Comparing minibinder variants against a Laribacter Phage_TAC_7 protein

The target is a Phage_TAC_7 domain containing protein from Laribacter, and the sequence here may be just one domain of it. The site spans helices and a loop near the end of the chain, mixing charged and hydrophobic side chains.

Target sequence: MNEIVITLKKPVQLNGITVNQLRMREPTLGDQLDVNQLAKNNEEREIMMLSRLCDCAHTDLRALTLRDYAALQDAFFRLAADEPAGKNLVDSGAAAGS

The binder is a 92-residue miniprotein that faces the site with its first two helices.

Starting binder sequence: NSLRGFSEQQAMRKIELATLRRLRRTFRNAKRRYRRVKREGAPKAEIADAREDLQIAGKLLMIYLEMFMPDLPGAAEEIEETEEQVESLIAQ

All structures and binding effects described here come from computational prediction, not from measurement. Each trial makes replacements in the best design so far and is compared with it.

Q: In trial 1, are T to K at position 26 and M to Y at position 67 bad news for binding?

A: Yes, predicted binding suffers badly, and both are dropped. In the binder's first helix, T26 rests against target V90 and hydrogen-bonds to the backbone of target D91, whereas lysine meets target N88. Neighboring hydrogen bonds to D91 also vanish. In the second helix, tyrosine keeps methionine's contacts and adds target P27. The disturbed loop contacts are a plausible cause, though neither replacement is tested alone.

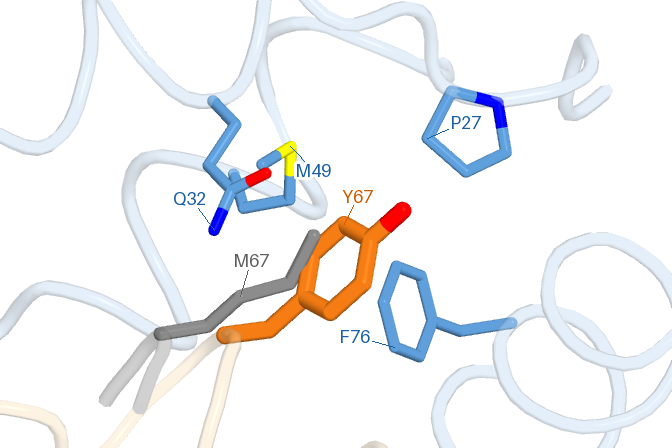
M to Y at position 67, with the old side chain gray, the new one orange, and target P27, Q32, M49 and F76 blue. Dashes in these pictures mark polar contacts in a single prediction; the text counts only contacts that most of the models share.

Q: Can trial 2, R to N at position 13 with I to K at position 56, be regarded as beneficial?

A: No, it is predicted to be highly detrimental and is discarded. No reliable bound arrangement emerges, so the reasons are inferred. Asparagine cannot reproduce binder R13's salt bridge to target E43, and lysine brings a positive charge where isoleucine grazes target K87 and L89.

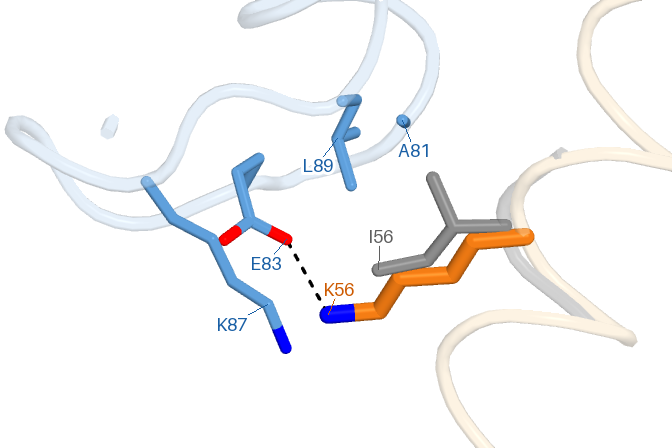
I to K at position 56, with target A81, E83, K87 and L89.

Q: Would trial 3, F to I at position 68, be considered an affinity-maturing change?

A: No, it sharply erodes predicted affinity, so phenylalanine stays. Its ring, at the end of the second helix, lies against target R45, E46, M49 and F76. The variant cannot be placed with confidence; presumably the smaller, branched isoleucine fills that space poorly.

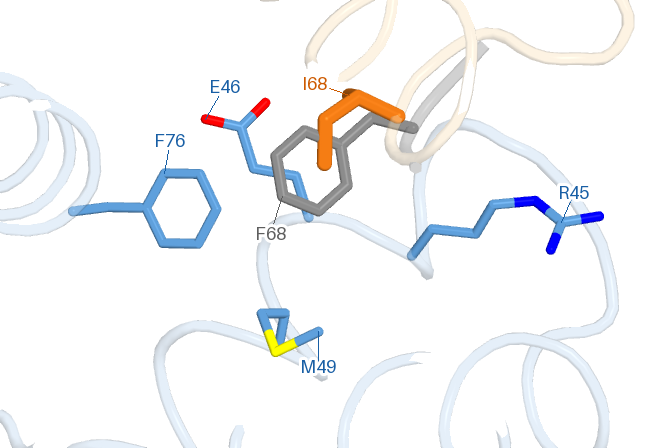
F to I at position 68, laid onto the earlier design's pose, with target R45, E46, M49 and F76.

Q: Would trial 4, L to F at position 23 with F to L at position 68, make the binder better?

A: Probably not; it looks far worse in the prediction and is dropped. How it would sit on the target is uncertain. A ring may crowd the spot where binder L23 meets target F77 and V90, while position 68 again loses its aromatic surface.

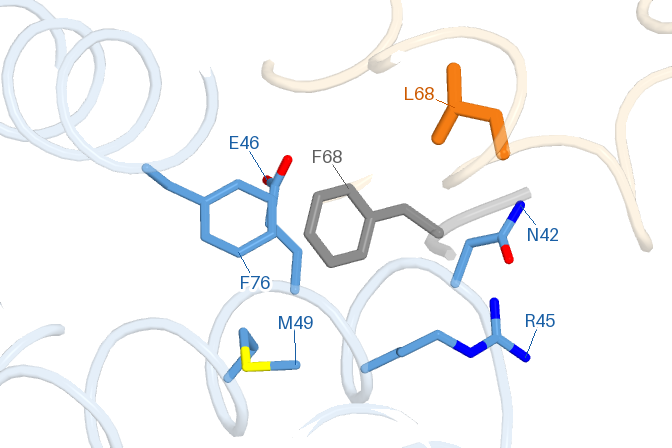
F to L at position 68, with target N42, R45, E46, M49 and F76.

Q: True or false: with L to R at position 60, trial 5 no longer binds as well as the best design so far?

A: False; it is predicted to bind far better and is carried forward. This second-helix leucine touches target F77 and L89. Arginine still lies against F77 and adds salt bridges to target D74 and E83. Pairing with these acids appears to outweigh repulsion from nearby target R78. Binder D53 also gains contacts with the target loop, although the first helix loses some.

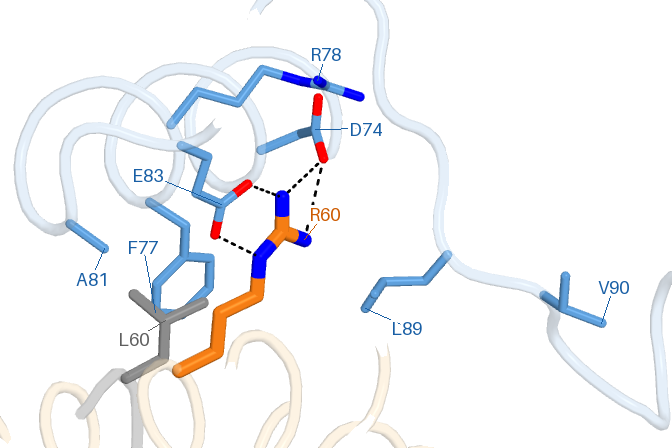
L to R at position 60, with target D74, F77, R78, E83 and L89.

Q: Does trial 6, N to R at position 29 with D to I at position 53, make this a weaker binder?

A: No, computed binding is about unchanged, and neither is kept. Position 29 only skims the target either way. Isoleucine gives up aspartate's salt bridge to target K87 and hydrogen bond to the target V90 backbone, but settles against target K87, L89 and S92, which may compensate.

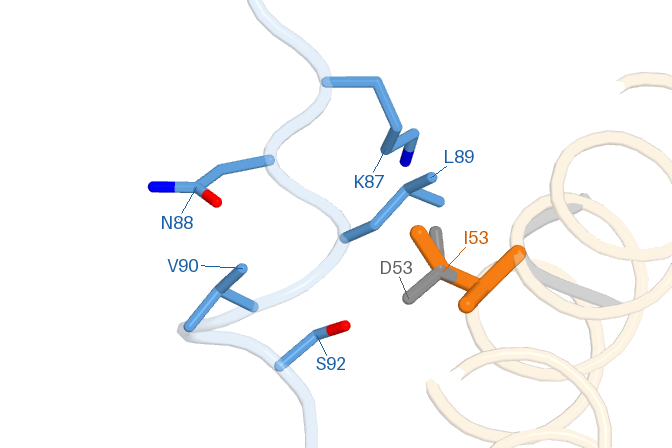
D to I at position 53, with target K87, L89, V90 and S92.

Q: Is trial 7, M to W at position 67, bad news for binding?

A: No, the prediction is neutral, and methionine stays. Tryptophan retains contact with target Q32 and F76 and adds target P27 and M49. There seems to be room for a large ring, but no reward.

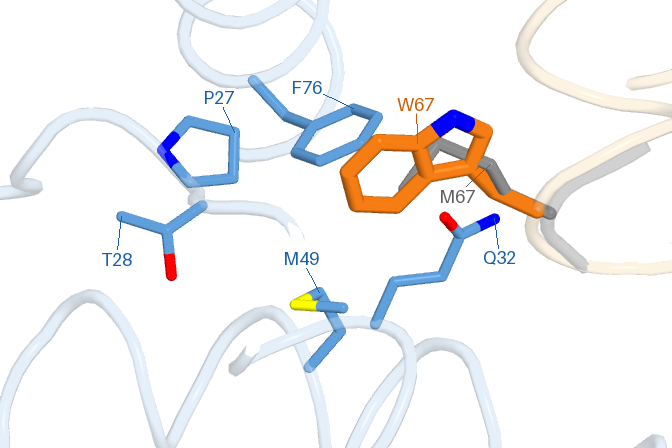
M to W at position 67, with target P27, Q32, M49 and F76.

Q: Can trial 8, E to Q at position 16 with A to S at position 57, be regarded as beneficial for engaging the target?

A: Yes, it is predicted to be beneficial, and both replacements are carried forward. Binder E16, in the first helix, sits near another negative charge, target E46. Neutral glutamine hydrogen-bonds to that residue and to the target N42 backbone, while lying against target E43. Position 57 only brushes target L89 before and after. Relieved repulsion is a reasonable explanation, but the gain belongs to the pair.

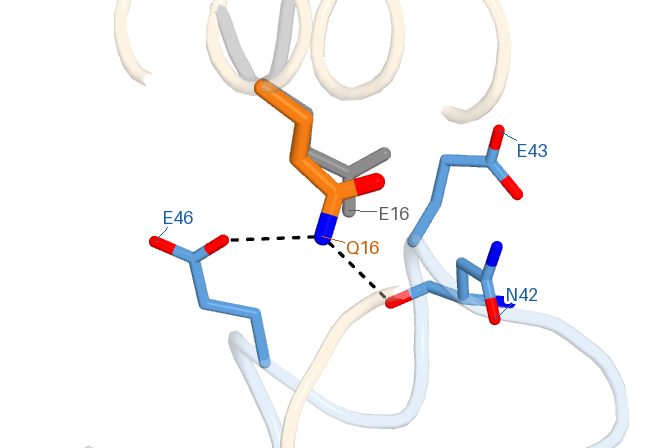
E to Q at position 16, with target N42, E43 and E46.

Q: Would trial 9, R to V at position 36 with E to Q at position 52, count as affinity maturation?

A: No, predicted affinity stays flat, and neither is kept. Position 36 has no lasting contact in either form. At position 52, a hydrogen bond to target K87 replaces a salt bridge, apparently an adequate substitute.

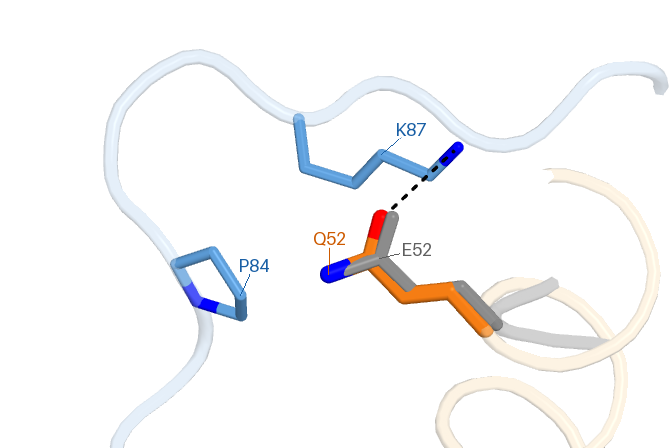
E to Q at position 52, with target P84 and K87.

Q: Would trial 10, I to P at position 15, make the binder better?

A: Probably not; modelled binding looks worse, so isoleucine stays. It touches target L66 and Y69, while proline reaches only L66, and binder E8 loses its salt bridge to target R62. Proline lacks a backbone hydrogen-bond donor and may distort the first helix.

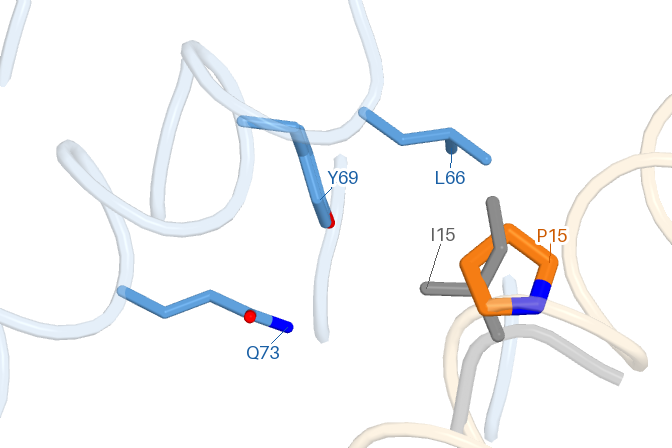
I to P at position 15, with target L66, Y69 and Q73.

Q: True or false: with L to F at position 3 and R to K at position 60, trial 11 falls short of the best design so far?

A: True, it is predicted to bind less well and is dropped. Phenylalanine gives the binder's opening loop new contacts with target E43, E44 and I47. Lysine touches target F77 and A81 but lacks arginine's salt bridges, and binder D49 and D53 lose theirs to target K87. The losses seem to dominate.

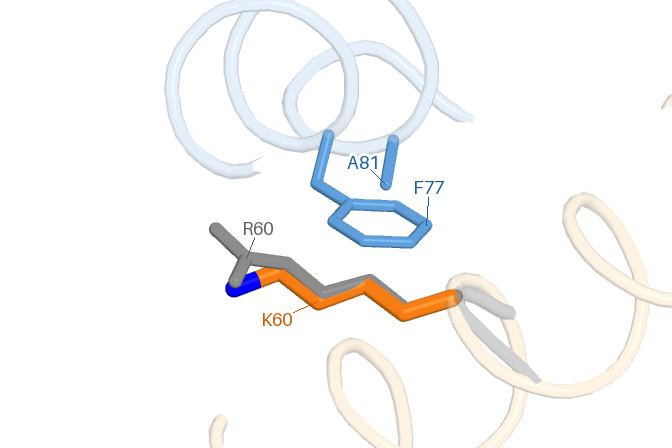
R to K at position 60, the old binder laid onto the new pose, with target F77 and A81.

Q: Does trial 12, R to K at position 60 alone, weaken the binder?

A: Yes, predicted binding is weaker, so arginine stays. Lysine keeps the contact with target F77 and the salt bridge to target E83, but misses target D74 and L89. Arginine's longer reach and broad charged tip probably span the acids better.

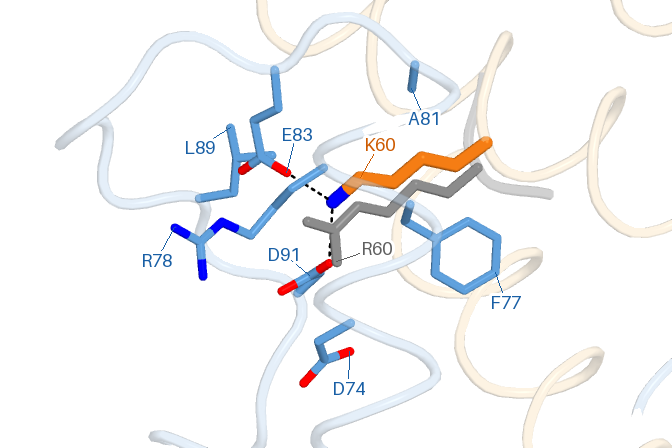
R to K at position 60, with target D74, F77, E83 and L89.

Q: In trial 13, are E to D at position 8 and N to R at position 29 bad news?

A: No, the computed effect is neutral, and neither is kept. The shorter acid in the first helix still pairs with target R62. Arginine turns a glancing contact with target D91 into a closer one, without evident benefit.

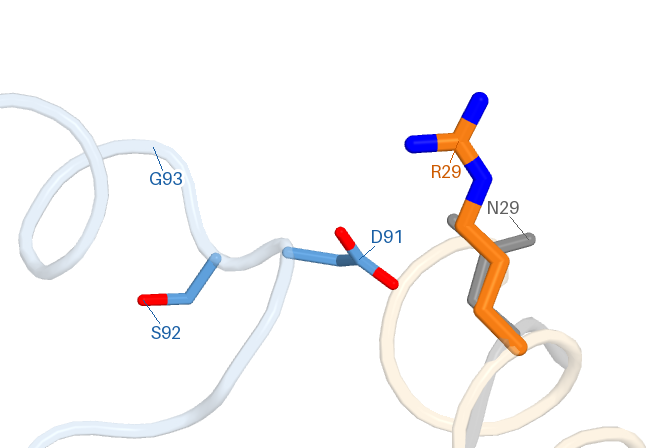
N to R at position 29, with target D91, S92 and G93.

Q: Can trial 14, S to H at position 2 with I to N at position 15, be regarded as beneficial?

A: No, it is predicted to be inconsequential and is set aside. Histidine reaches target M48 and H58, where serine has no stable partner. Asparagine keeps target Y69 but loses target L66. Both effects may be small, or they may cancel.

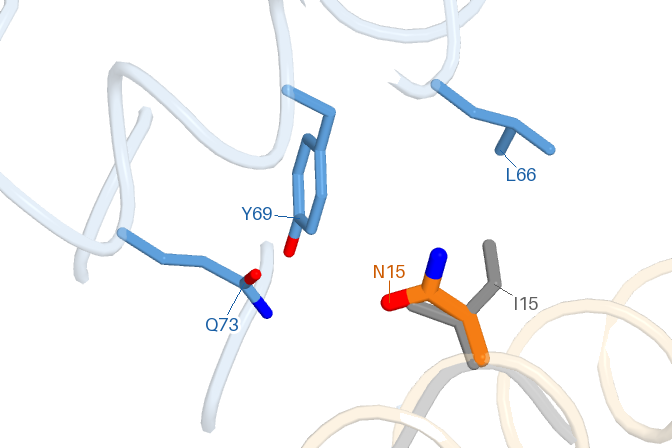
I to N at position 15, with target L66, Y69 and Q73.

Q: Would trial 15, R to Y at position 13 with I to F at position 63, mature affinity?

A: No, predicted affinity falls steeply, and both are dropped. Tyrosine still touches target E43 but cannot form arginine's salt bridge. In the second helix, isoleucine nestles among target F76, F77, A80 and A81, while phenylalanine meets only A80. Lost charge pairing, poorer fit or both could be responsible.

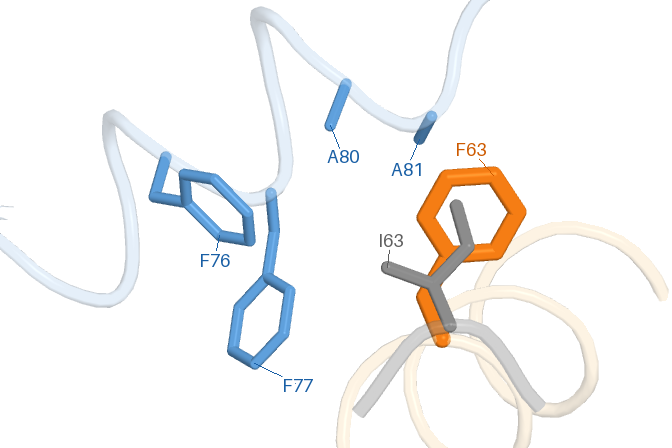
I to F at position 63, with target F76, F77, A80 and A81.

Q: Would trial 16, N to S at position 1, make the binder better?

A: Probably not; predicted binding looks unchanged, and asparagine stays. It has no settled contact, whereas serine hydrogen-bonds to target E44 and, through its backbone, to target H58. The contacts do not explain the lack of gain.

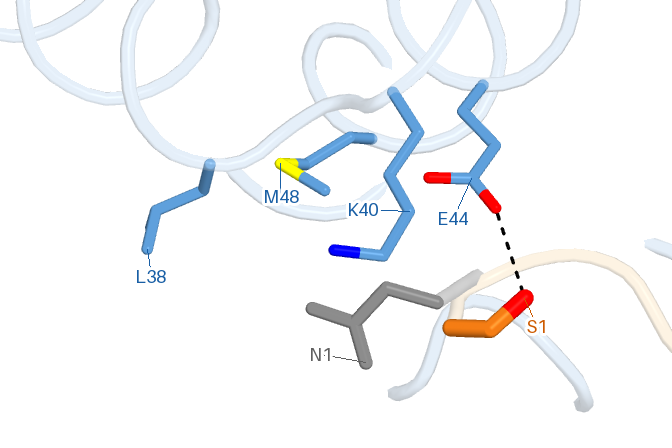
N to S at position 1, with target L38, K40, E44 and M48.

Q: True or false: with N to S at position 1 and E to D at position 8, trial 17 no longer binds as well?

A: False; it is expected to bind about as well, though it is not kept. Serine's backbone again bonds to target H58, and aspartate preserves the salt bridge to target R62 without glutamate's packing.

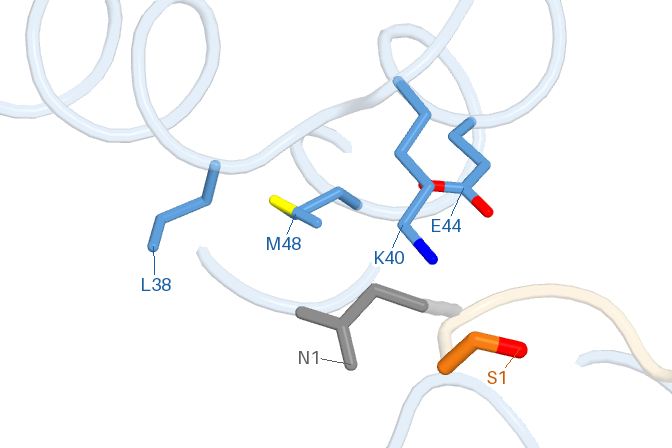
N to S at position 1, shown with target L38, K40, E44 and M48.

Q: Does trial 18, R to K at position 32, make this a weaker binder?

A: No, modelled binding is essentially unchanged, and arginine stays. This first-helix replacement conserves charge, and neither side chain consistently reaches the target.

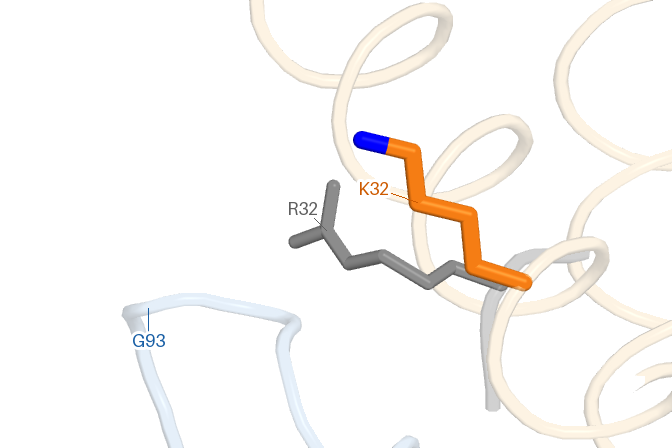
R to K at position 32, with target G93.

Q: In trial 19, are E to D at position 8 and L to E at position 72 bad news for binding?

A: No, the prediction is neutral, and neither is adopted. Aspartate again pairs with target R62, while position 72, in a binder loop, only grazes target N42 with either side chain.

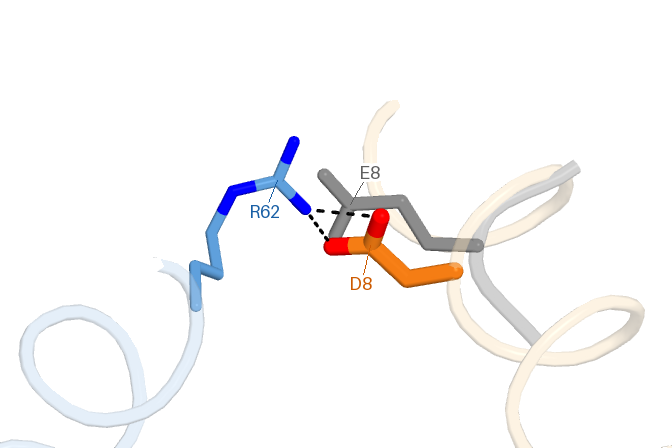
E to D at position 8, with target R62.

The best design overall is that of trial 8, combining E to Q at position 16, A to S at position 57 and L to R at position 60. It is predicted to bind far better than the start, with a confidently modelled interface.

Final binder sequence: NSLRGFSEQQAMRKIQLATLRRLRRTFRNAKRRYRRVKREGAPKAEIADAREDLQISGKRLMIYLEMFMPDLPGAAEEIEETEEQVESLIAQ

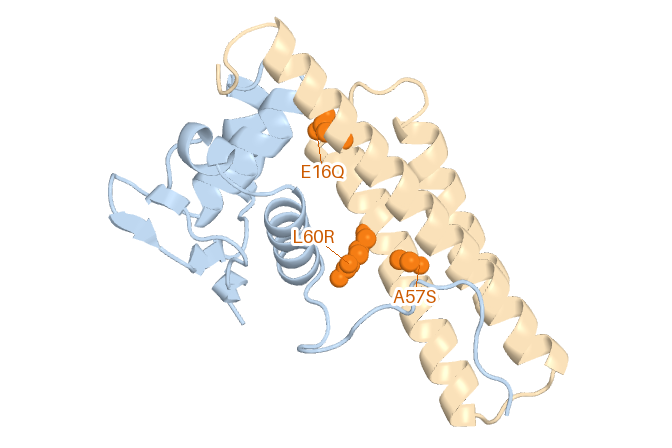
The whole final complex, with the target pale blue, the binder pale orange and the side chains that differ from the start as orange spheres.

The predictions favor a binder that covers the target's hydrophobic patch around F76 and F77 while matching the surrounding charges. The clearest preferences are arginine at binder position 60, bridging target D74 and E83, and phenylalanine at position 68, against target M49 and F76. Paired replacements also suggest a neutral amide at position 16 beside target E46, arginine at position 13 for target E43, and isoleucine at position 63. Binder Y64 contacts target E46 and F77, and acids at positions 49, 52 and 53 meet target K87, though not every acid seems essential. Position 8 accepts either acid, and position 67 methionine or tryptophan.

The predictions argue against leucine or lysine at position 60, smaller aliphatic side chains at position 68 and proline at position 15. Less certainly, they disfavor an acid at position 16, lysine at position 26 or 56, and phenylalanine at position 23 or 63.